# Substitutions in a minibinder against biotin carboxyl carrier protein

The surface this binder covers combines strands and loops bearing both nonpolar and acidic side chains with a helical stretch near the target's N-terminus. The target is the biotin carboxyl carrier protein of acetyl-CoA carboxylase from Bacillota, and the binder is a 71-residue helical minibinder. All structures here are models, and the binding effects estimated from them have not been tested in the laboratory.

Target sequence: MNIKEIKELVKMLDGTDITEFSMENEGSKVVIKKGISGQMPVIPQMGSYQYPVITQLPASSPTTPQETSSVEDKSEGLGPNQVLIVAPMVGTFYRSSSPEAEPYAQINQMVEAGQVVCIIEAMKLMNEIESEWKGKIVEILVDNAHPVEYGQPLMVLEKV

Starting binder: GHHEAREKARILKRLEAIYKRNLHRLQRKIRRARRRAGRAGPAYFAAKRRLQRKFYRFQLLFLRIIRLVQQ

A model of the two together, with the target as the first chain:
């Protein structure tokens, strides 16, 4: 996200009852507070975000039910030619473009490198997920229409 | 009340537009990386992963802002 878009977000927040907003980008931190003119700044500094808020705490999506979002790591059980196709973003996993459409990929199907195997939907936008390798789909680890986290295993692929 | 709910809806609509622009920007950069690589090989996927990681950092910030607006 560029600085122009950050300024647009900040401008939108000015029109709300939100009194404090902070974000941290690598190498910089921005804190915006409404109200007090800092004659006694110590208290406002205690109210600022001084811990790494962009580390593990934001890893869970508000759209992800904690117990249905499988965090089970399957990489330990992989054979020597097996790899994981993982979620590149947060969203909802779909095997097809619609409930009536054929899935992009099925178990035992051969897929090519660059072939679309599923989608992740976020904010009403579909994102096609490609296989990085030529191979066979061995297992599909997430149920259709279920939320996924960044890096979550989606499928097991046996490379050829 | 009603005023607060209407303001939240307007802000959420503007946030959706920002998200769409950033996602479309990611998609364009990925297409460019694909053309540059000439095929869907290791160089393409390495570039794609770097772009997706940057987008994920934006997603984290974006989701935090959504929570603040809905609070």
């Amino acid at each position: 996200m560029n600085i122009k878009e950050i300024k647009e977000l900040v401008k939108m927040l000015d029109g709300t009852d939100i009194t404090e907003f902070s974000m941290e980008n690598e190498g910089s931190k921005v804190v915006i507070k409404k109200g007090i003119s800092g004659q006694m700044p110590v208290i406002p500094q205690m109210g600022s975000y001084q811990y790494p808020v962009i580390t593990q705490l934001p890893a869970s999506s508000p759209t992800t039910p904690q117990e249905t979002s499988s965090v089970e790591d399957k990489s330990e059980g992989l054979g020597p030619n097996q790899v994981l196709i993982v979620a590149p973003m947060v969203g909802t996993f779909y095997r097809s473009s619609s409930p009536e459409a054929e899935p992009y990929a099925q178990i035992n199907q051969m897929v090519e490198a660059g072939q679309v195997v599923c989608i992740i939907e976020a904010m009403k936008l579909m994102n096609e997920i490609e296989s990085e390798w030529k191979g066979k789909i061995v297992e599909i680890l997430v149920d259709n229409a279920h939320p996924v986290e960044y890096g979550q295993p989606l499928m097991v692929l046996e490379k050829v | 009340g009603h005023h607060e709910a209407r303001e939240k809806a307007r802000i959420l609509k503007r946030l959706e537009a920002i998200y769409k622009r950033n996602l479309h920007r990611l998609q364009r950069k990925i297409r460019r990386a694909r053309r540059r690589a000439g095929r869907a090989g290791p160089a393409y996927f390495a570039a794609k992963r770097r772009l997706q990681r940057k987008f994920y950092r934006f997603q984290l910030l974006f989701l935090r802002i959504i929570r603040l607006v809905q609070q």

Each variant is compared with the parent sequence, the best design up to that point. Its substitutions carry forward only if it ranks higher.

## p.Lys20Arg/p.Asn22His

Q: What do arginine at 20 and histidine at 22 do in helix 1?

A: Predicted affinity rises, and both carry forward. Arg20 rests against target Leu125, as lysine does. His22 gives up asparagine's hydrogen bond to target Glu5 and only grazes target Leu13 and Thr16. The binder shifts, and its Glu7 forms a salt bridge with target Lys7, so the benefit may come from repositioning.

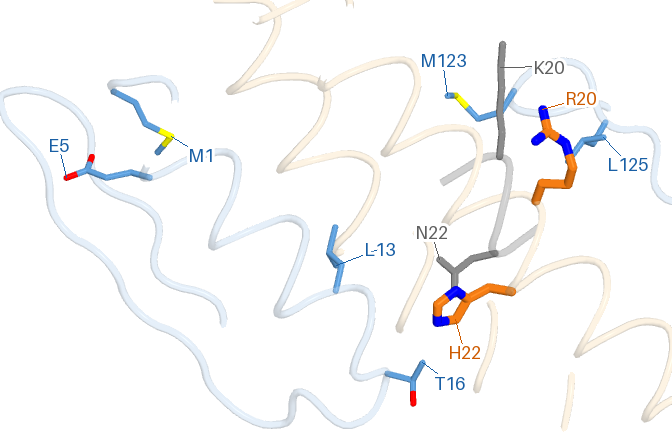
The p.Lys20Arg/p.Asn22His sites, with old side chains gray, new ones orange, and target residues including Glu5 and Leu125 blue. Each close-up shows one of several predicted models, with close polar atoms joined by dashes; only those that persist from model to model count as bonds in the text.

## p.Tyr44Asp/p.Arg49Tyr

Q: How does helix 2 respond to aspartate at 44 and tyrosine at 49?

A: The variant ranks far lower. In the parent sequence, Tyr44 hydrogen-bonds to target Glu130 and Arg49 pairs with target Glu132. The variant cannot be placed reliably, but removing a positive charge and adding a negative one probably suits this acidic patch poorly.

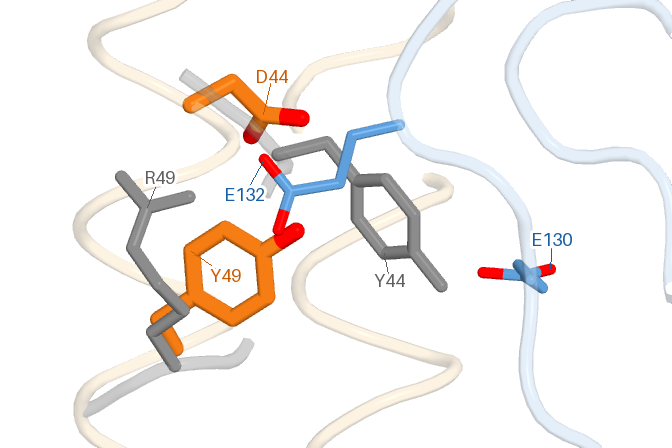
The p.Tyr44Asp/p.Arg49Tyr variant overlaid on the parent's pose, beside target Glu130 and Glu132.

## p.Arg20Lys/p.Leu61Arg

Q: What if lysine returns to 20 and arginine enters helix 2 at 61?

A: Predicted affinity holds about level. Lys20 keeps the contact with target Leu125. Leu61 packs against target Leu13 and Ile32, whereas Arg61 merely brushes target Leu13 and Thr16. A new salt bridge from binder Lys54 to target Glu24 may offset the lost packing.

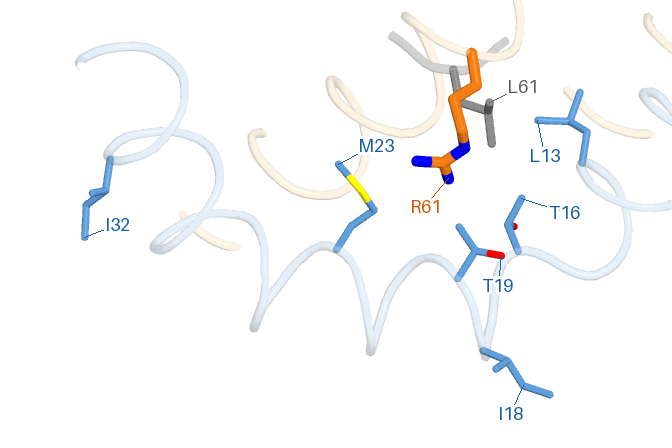
The p.Leu61Arg site with target Leu13, Thr16 and Ile32.

## p.Ile18His/p.Phe58Met

Q: What follows from histidine at 18 in helix 1 and methionine at 58 in helix 2?

A: This pair ranks higher and joins the parent sequence. Ile18's contact with target Asp14 and Phe58's faint one with target Leu13 disappear, and neither replacement touches the target consistently. The gain may be indirect: in the shifted pose, binder Arg20 hydrogen-bonds to the backbone of target Met123, and binder Leu23 meets target Met89 and Ala122.

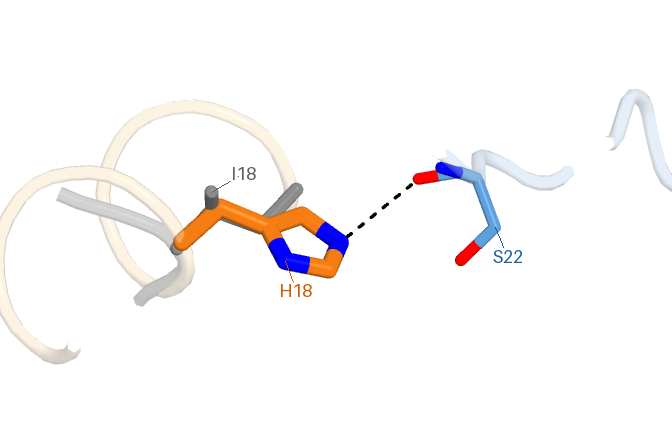
The p.Ile18His site near target Ser22, with the old binder overlaid on the new pose.

## p.Ile11Val/p.Tyr19Glu/p.Phe45Met

Q: What happens when Ile11 shrinks to valine and two aromatic residues become Glu19 and Met45?

A: The ranking hardly moves. Position 11 has no stable contact either way, and Glu19 loses tyrosine's contact with target Met123. Phe45 spans target Glu130, Ser131 and Glu132, while Met45 reaches only the first. Binder Leu23 moves onto target Met123, perhaps compensating.

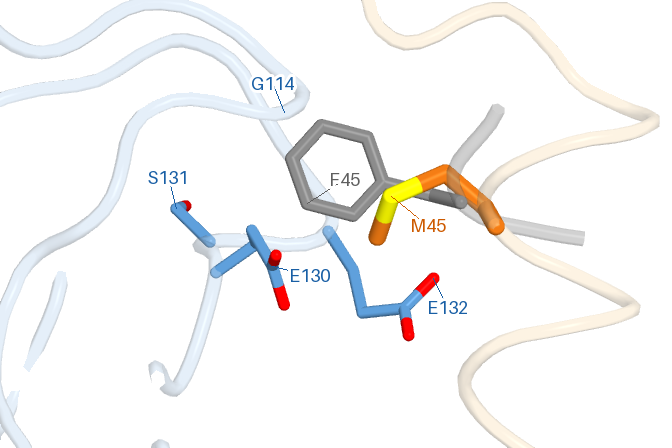
An overlay of p.Phe45Met beside target Glu130, Ser131 and Glu132.

## p.Arg14Ile/p.His18Ile/p.Phe62Ile

Q: How do isoleucines fare at 14 and 18 in helix 1 and 62 in helix 2?

A: Predicted affinity falls sharply. None of the replaced residues holds a stable contact, and Ile62 only skims target Met123, so local contacts explain little. Elsewhere, binder Arg20 loses its hydrogen bond and binder Leu23 leaves target Met89.

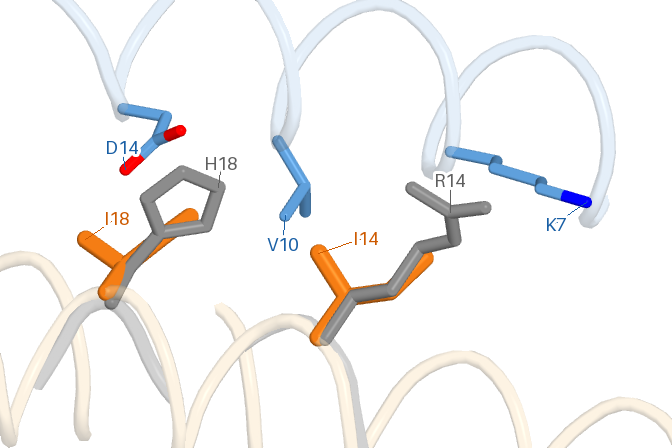
An overlay of p.Arg14Ile/p.His18Ile with target Lys7, Val10 and Asp14.

## p.Tyr56Ile/p.Gln59Tyr

Q: What comes of isoleucine at 56 and tyrosine at 59, midway along helix 2?

A: The result ranks much lower. Ile56 keeps tyrosine's contact with target Tyr150 and adds target Met89. Tyr59 still lies against target Val90 but lacks glutamine's hydrogen bond to its backbone. Leaving that backbone group without its partner is a plausible cost, although neither substitution is tested alone.

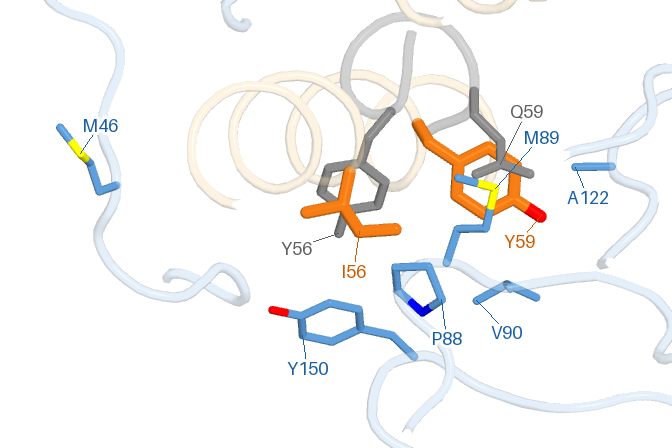
The p.Tyr56Ile/p.Gln59Tyr sites with target Met89, Val90 and Tyr150.

## p.Arg49Asn/p.Gln52Tyr/p.Gln59Ile

Q: What if helix 2 carries Asn49, Tyr52 and Ile59?

A: Predicted affinity falls steeply. Short, neutral Asn49 cannot keep arginine's salt bridge to target Glu132, and Ile59 loses both the hydrogen bond and the packing at target Val90. Tyr52 contacts target Pro88, as glutamine does. The binder adopts a different pose, possibly because two polar anchors go at once.

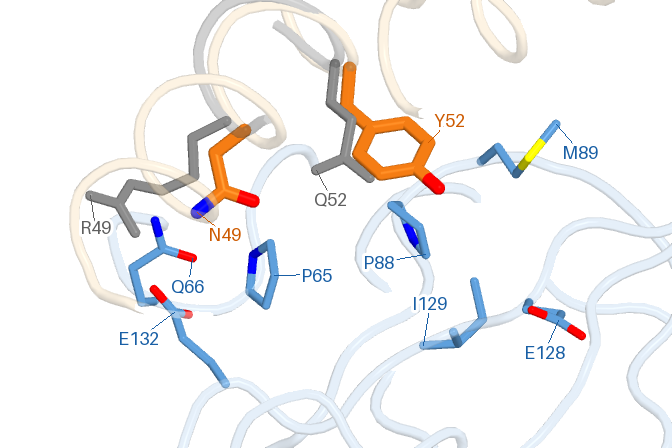
An overlay of p.Arg49Asn/p.Gln52Tyr near target Pro88 and Glu132.

## p.Tyr19Ala/p.Arg57Ile

Q: What is the effect of alanine at 19 in helix 1 and isoleucine at 57 in helix 2?

A: Predicted affinity is essentially unchanged. Even alanine reaches target Met123, and position 57 has no lasting contact before or after. Together with the Glu19 variant, this suggests that the ring at 19 is dispensable.

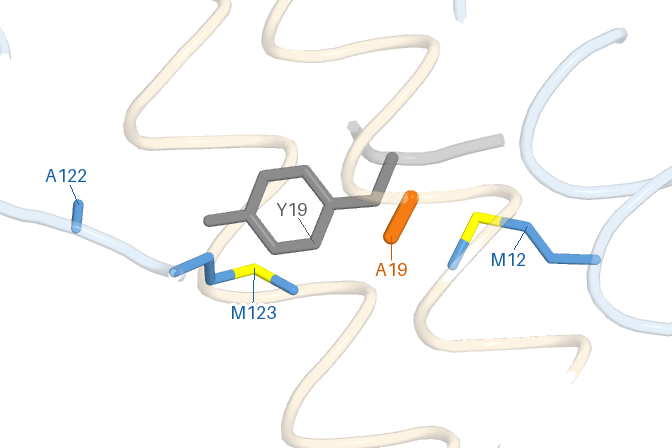
The p.Tyr19Ala site with target Met12, Ala122 and Met123.

## p.Arg20Lys/p.His24Arg/p.Lys48Gln

Q: How do Lys20 and Arg24 in helix 1 combine with Gln48 in helix 2?

A: Together they rank far lower. Lys20 loses arginine's hydrogen bond to the backbone of target Met123, while position 24 stays against target Leu125. Neutral Gln48 reduces the salt bridge with target Glu130 to a glancing contact. Since an earlier variant tolerates Lys20, the lost charge at 48 is the likelier cause.

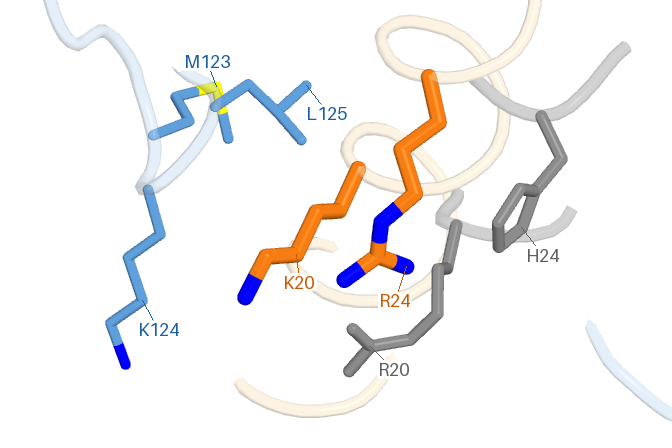
The p.Arg20Lys/p.His24Arg sites with target Met123, Lys124 and Leu125.

## p.Gln52Tyr/p.Gln59Leu/p.Ile65Val

Q: Where does a variant with Tyr52, Leu59 and Val65 in helix 2 rank?

A: It ranks lower. In a different pose, Tyr52 keeps target Pro88 and adds target Met89, but the smaller Val65 loses isoleucine's packing with target Leu9 and Phe21. Leucine's side chain cannot hydrogen-bond, and position 59 lets go of target Val90, again suggesting that glutamine matters there.

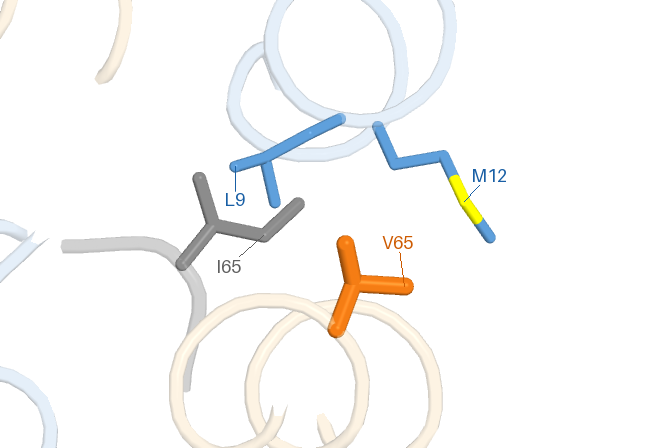
An overlay of p.Ile65Val with target Leu9 and Met12.

## p.Glu7Leu/p.Glu16Tyr/p.Lys48Gln

Q: What if two helix 1 glutamates become Leu7 and Tyr16, alongside Gln48?

A: Predicted affinity falls a long way. Position 7 has no stable contact in either form. Tyr16 retains glutamate's packing with target Met123 and adds a hydrogen bond to its backbone. However, the pose changes and Gln48 loses target Glu130, consistent with a need for lysine's salt bridge.

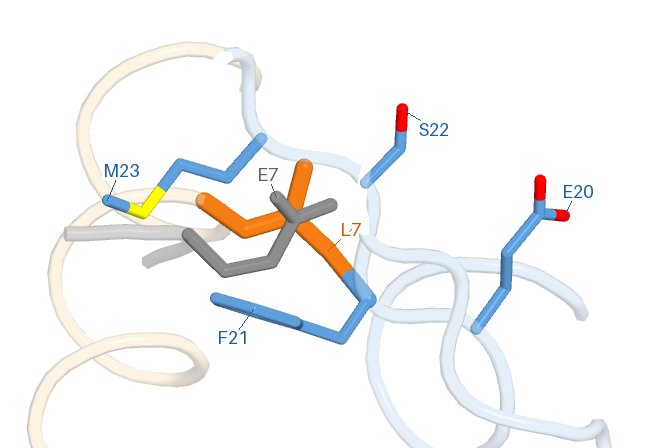
An overlay of p.Glu7Leu near target Glu20, Phe21, Ser22 and Met23.

## p.Lys54Tyr/p.Arg57Gly

Q: What results when two basic helix 2 residues become Tyr54 and Gly57?

A: The variant ranks lower than the parent sequence. Lys54 only grazes target Asp17, and Tyr54, Arg57 and Gly57 make no persistent contact, so direct contacts hardly explain the drop or the different pose. Flexible glycine may destabilize the helix.

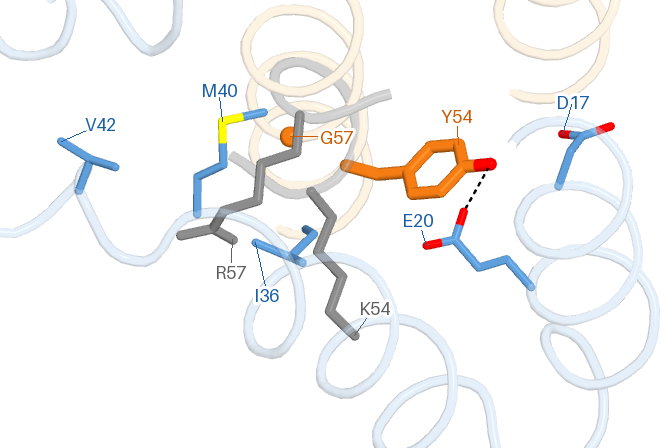
The p.Lys54Tyr/p.Arg57Gly sites with target Asp17, Glu20 and Ile36.

## p.Leu15Met/p.Phe45Tyr/p.Arg64Pro

Q: What do Met15 in helix 1 and Tyr45 and Pro64 in helix 2 do?

A: There is a large fall in predicted affinity. Met15 gains a contact with target Met12. Tyr45 hydrogen-bonds to the backbone of target Glu132 but loses phenylalanine's packing with target Glu130 and Ser131. Position 64 stays off the interface, yet proline lacks the backbone NH a helix needs and may distort helix 2.

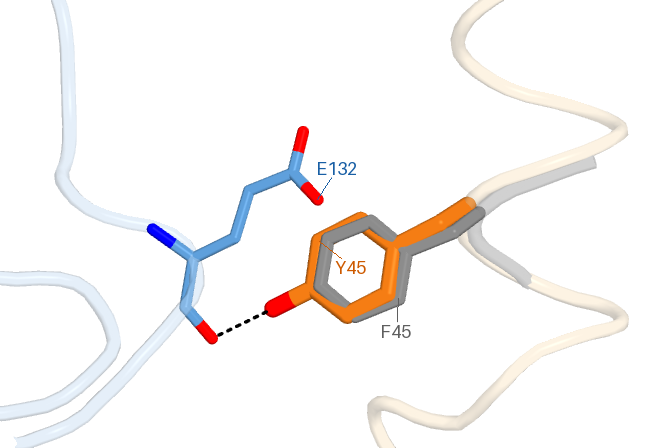
An overlay of p.Phe45Tyr beside target Glu132.

## p.Arg20Lys/p.His24Lys

Q: How do lysines at both 20 and 24 in helix 1 compare?

A: They rank about level with the parent sequence. Both positions still lean on target Leu125, presumably through lysine's hydrocarbon stem. Arginine's hydrogen bond to target Met123 disappears, apparently at little cost.

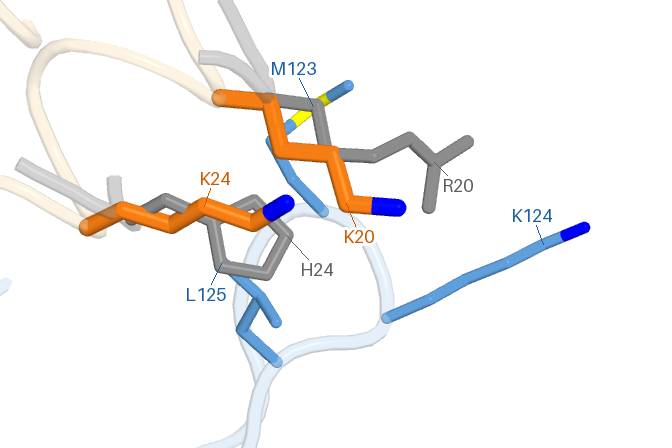
The p.Arg20Lys/p.His24Lys sites with target Met123, Lys124 and Leu125.

## p.His18Ile/p.Leu23Phe/p.Leu60Val

Q: What happens with Ile18 and Phe23 in helix 1 and Val60 in helix 2?

A: Predicted affinity rises, and all three carry forward. Positions 18 and 60 lack stable contacts before and after. Leu23 touches target Met89, Ala122 and Leu125, whereas Phe23 lies along the target strand at Leu125, Met126 and Asn127. A broad ring may cover this strand better, though no variant isolates it. Binder Ile66 also gains a contact with target Met123.

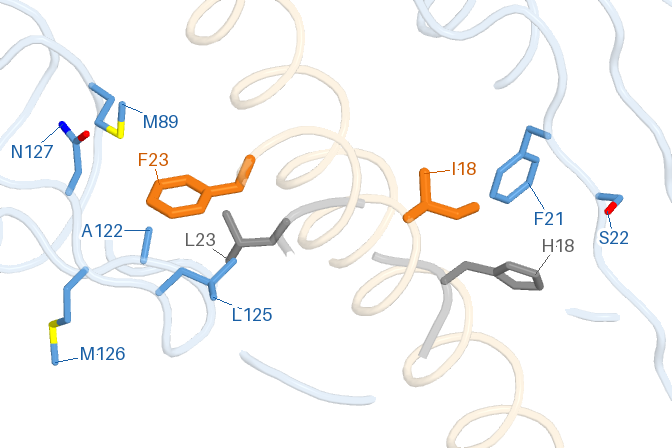
The p.His18Ile/p.Leu23Phe sites with target Phe21, Leu125, Met126 and Asn127.

## p.Ile18Ala/p.Arg67Lys

Q: What about alanine at 18 in helix 1 and lysine at 67 in helix 2?

A: Predicted affinity stays about the same. Neither position engages the target consistently with either side chain, which probably explains the tolerance.

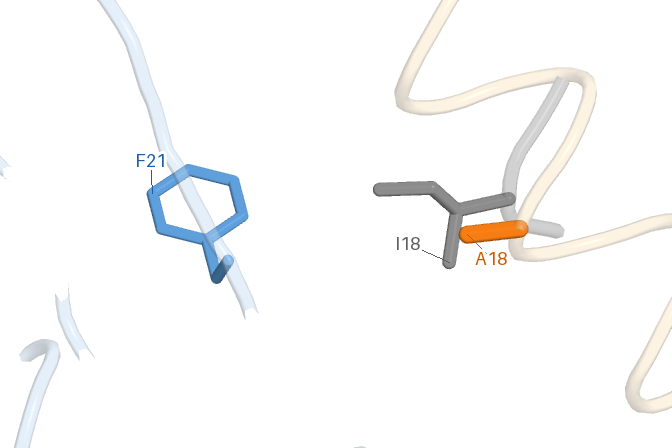
The p.Ile18Ala site near target Phe21.

## p.Lys8Arg/p.Phe55Val

Q: How does the binder fare with Arg8 in helix 1 and Val55 in helix 2?

A: It ranks far lower. Position 8 remains without a stable contact. Val55 still touches target Met89, but the pose shifts, separating binder Leu63 from target Val90 and binder Glu16 and Ile66 from target Met123. Valine, smaller and less suited to helices than phenylalanine, may seat helix 2 less well.

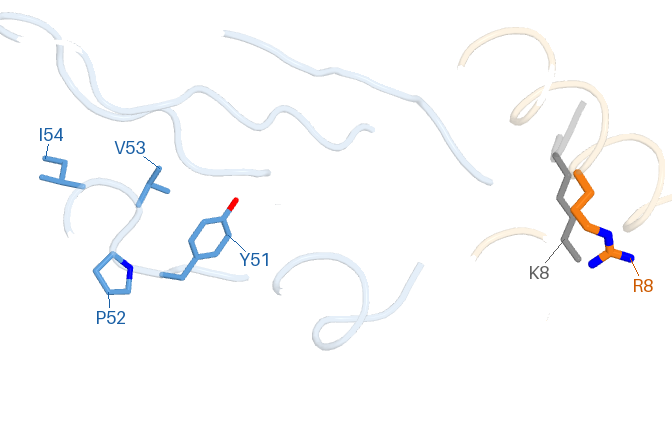
The p.Lys8Arg site with target Tyr51, Pro52, Val53 and Ile54.

## The resulting design

The best design carries p.Lys20Arg/p.Asn22His/p.Leu23Phe/p.Phe58Met/p.Leu60Val, with position 18 back at isoleucine. It ranks far higher than the start, and its interface is predicted with confidence.

Final binder: GHHEAREKARILKRLEAIYRRHFHRLQRKIRRARRRAGRAGPAYFAAKRRLQRKFYRMQVLFLRIIRLVQQ

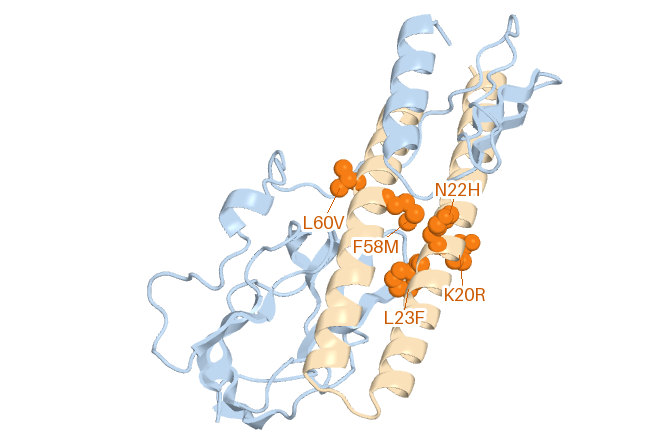
The final complex, with the target pale blue, the binder pale orange, and side chains that differ from the start as orange spheres.

## What this target wants from a binder

The predictions favor a helix 2 that meets the acidic patch with positive charge: Lys48 for target Glu130 and Arg49 for target Glu132, supported by Tyr44's hydrogen bond. Further along, they favor bulky Phe55 on target Met89, Tyr56 on target Val90 and Tyr150, and Gln59 hydrogen-bonded to the target backbone at Val90. Nonpolar Leu61 and Ile65 cover target Leu13.

On helix 1, the favored design lays aromatic Phe23 along target Leu125 to Asn127, with a long side chain at 20 beside it. Binder positions 18 and 19 appear permissive.

Because the substitutions come in groups, these individual roles are inferences. The predictions argue against neutralizing 48 or 49, placing an acid at 44, shrinking 55, making 59 hydrophobic or aromatic, and putting proline or glycine within helix 2, even away from the interface.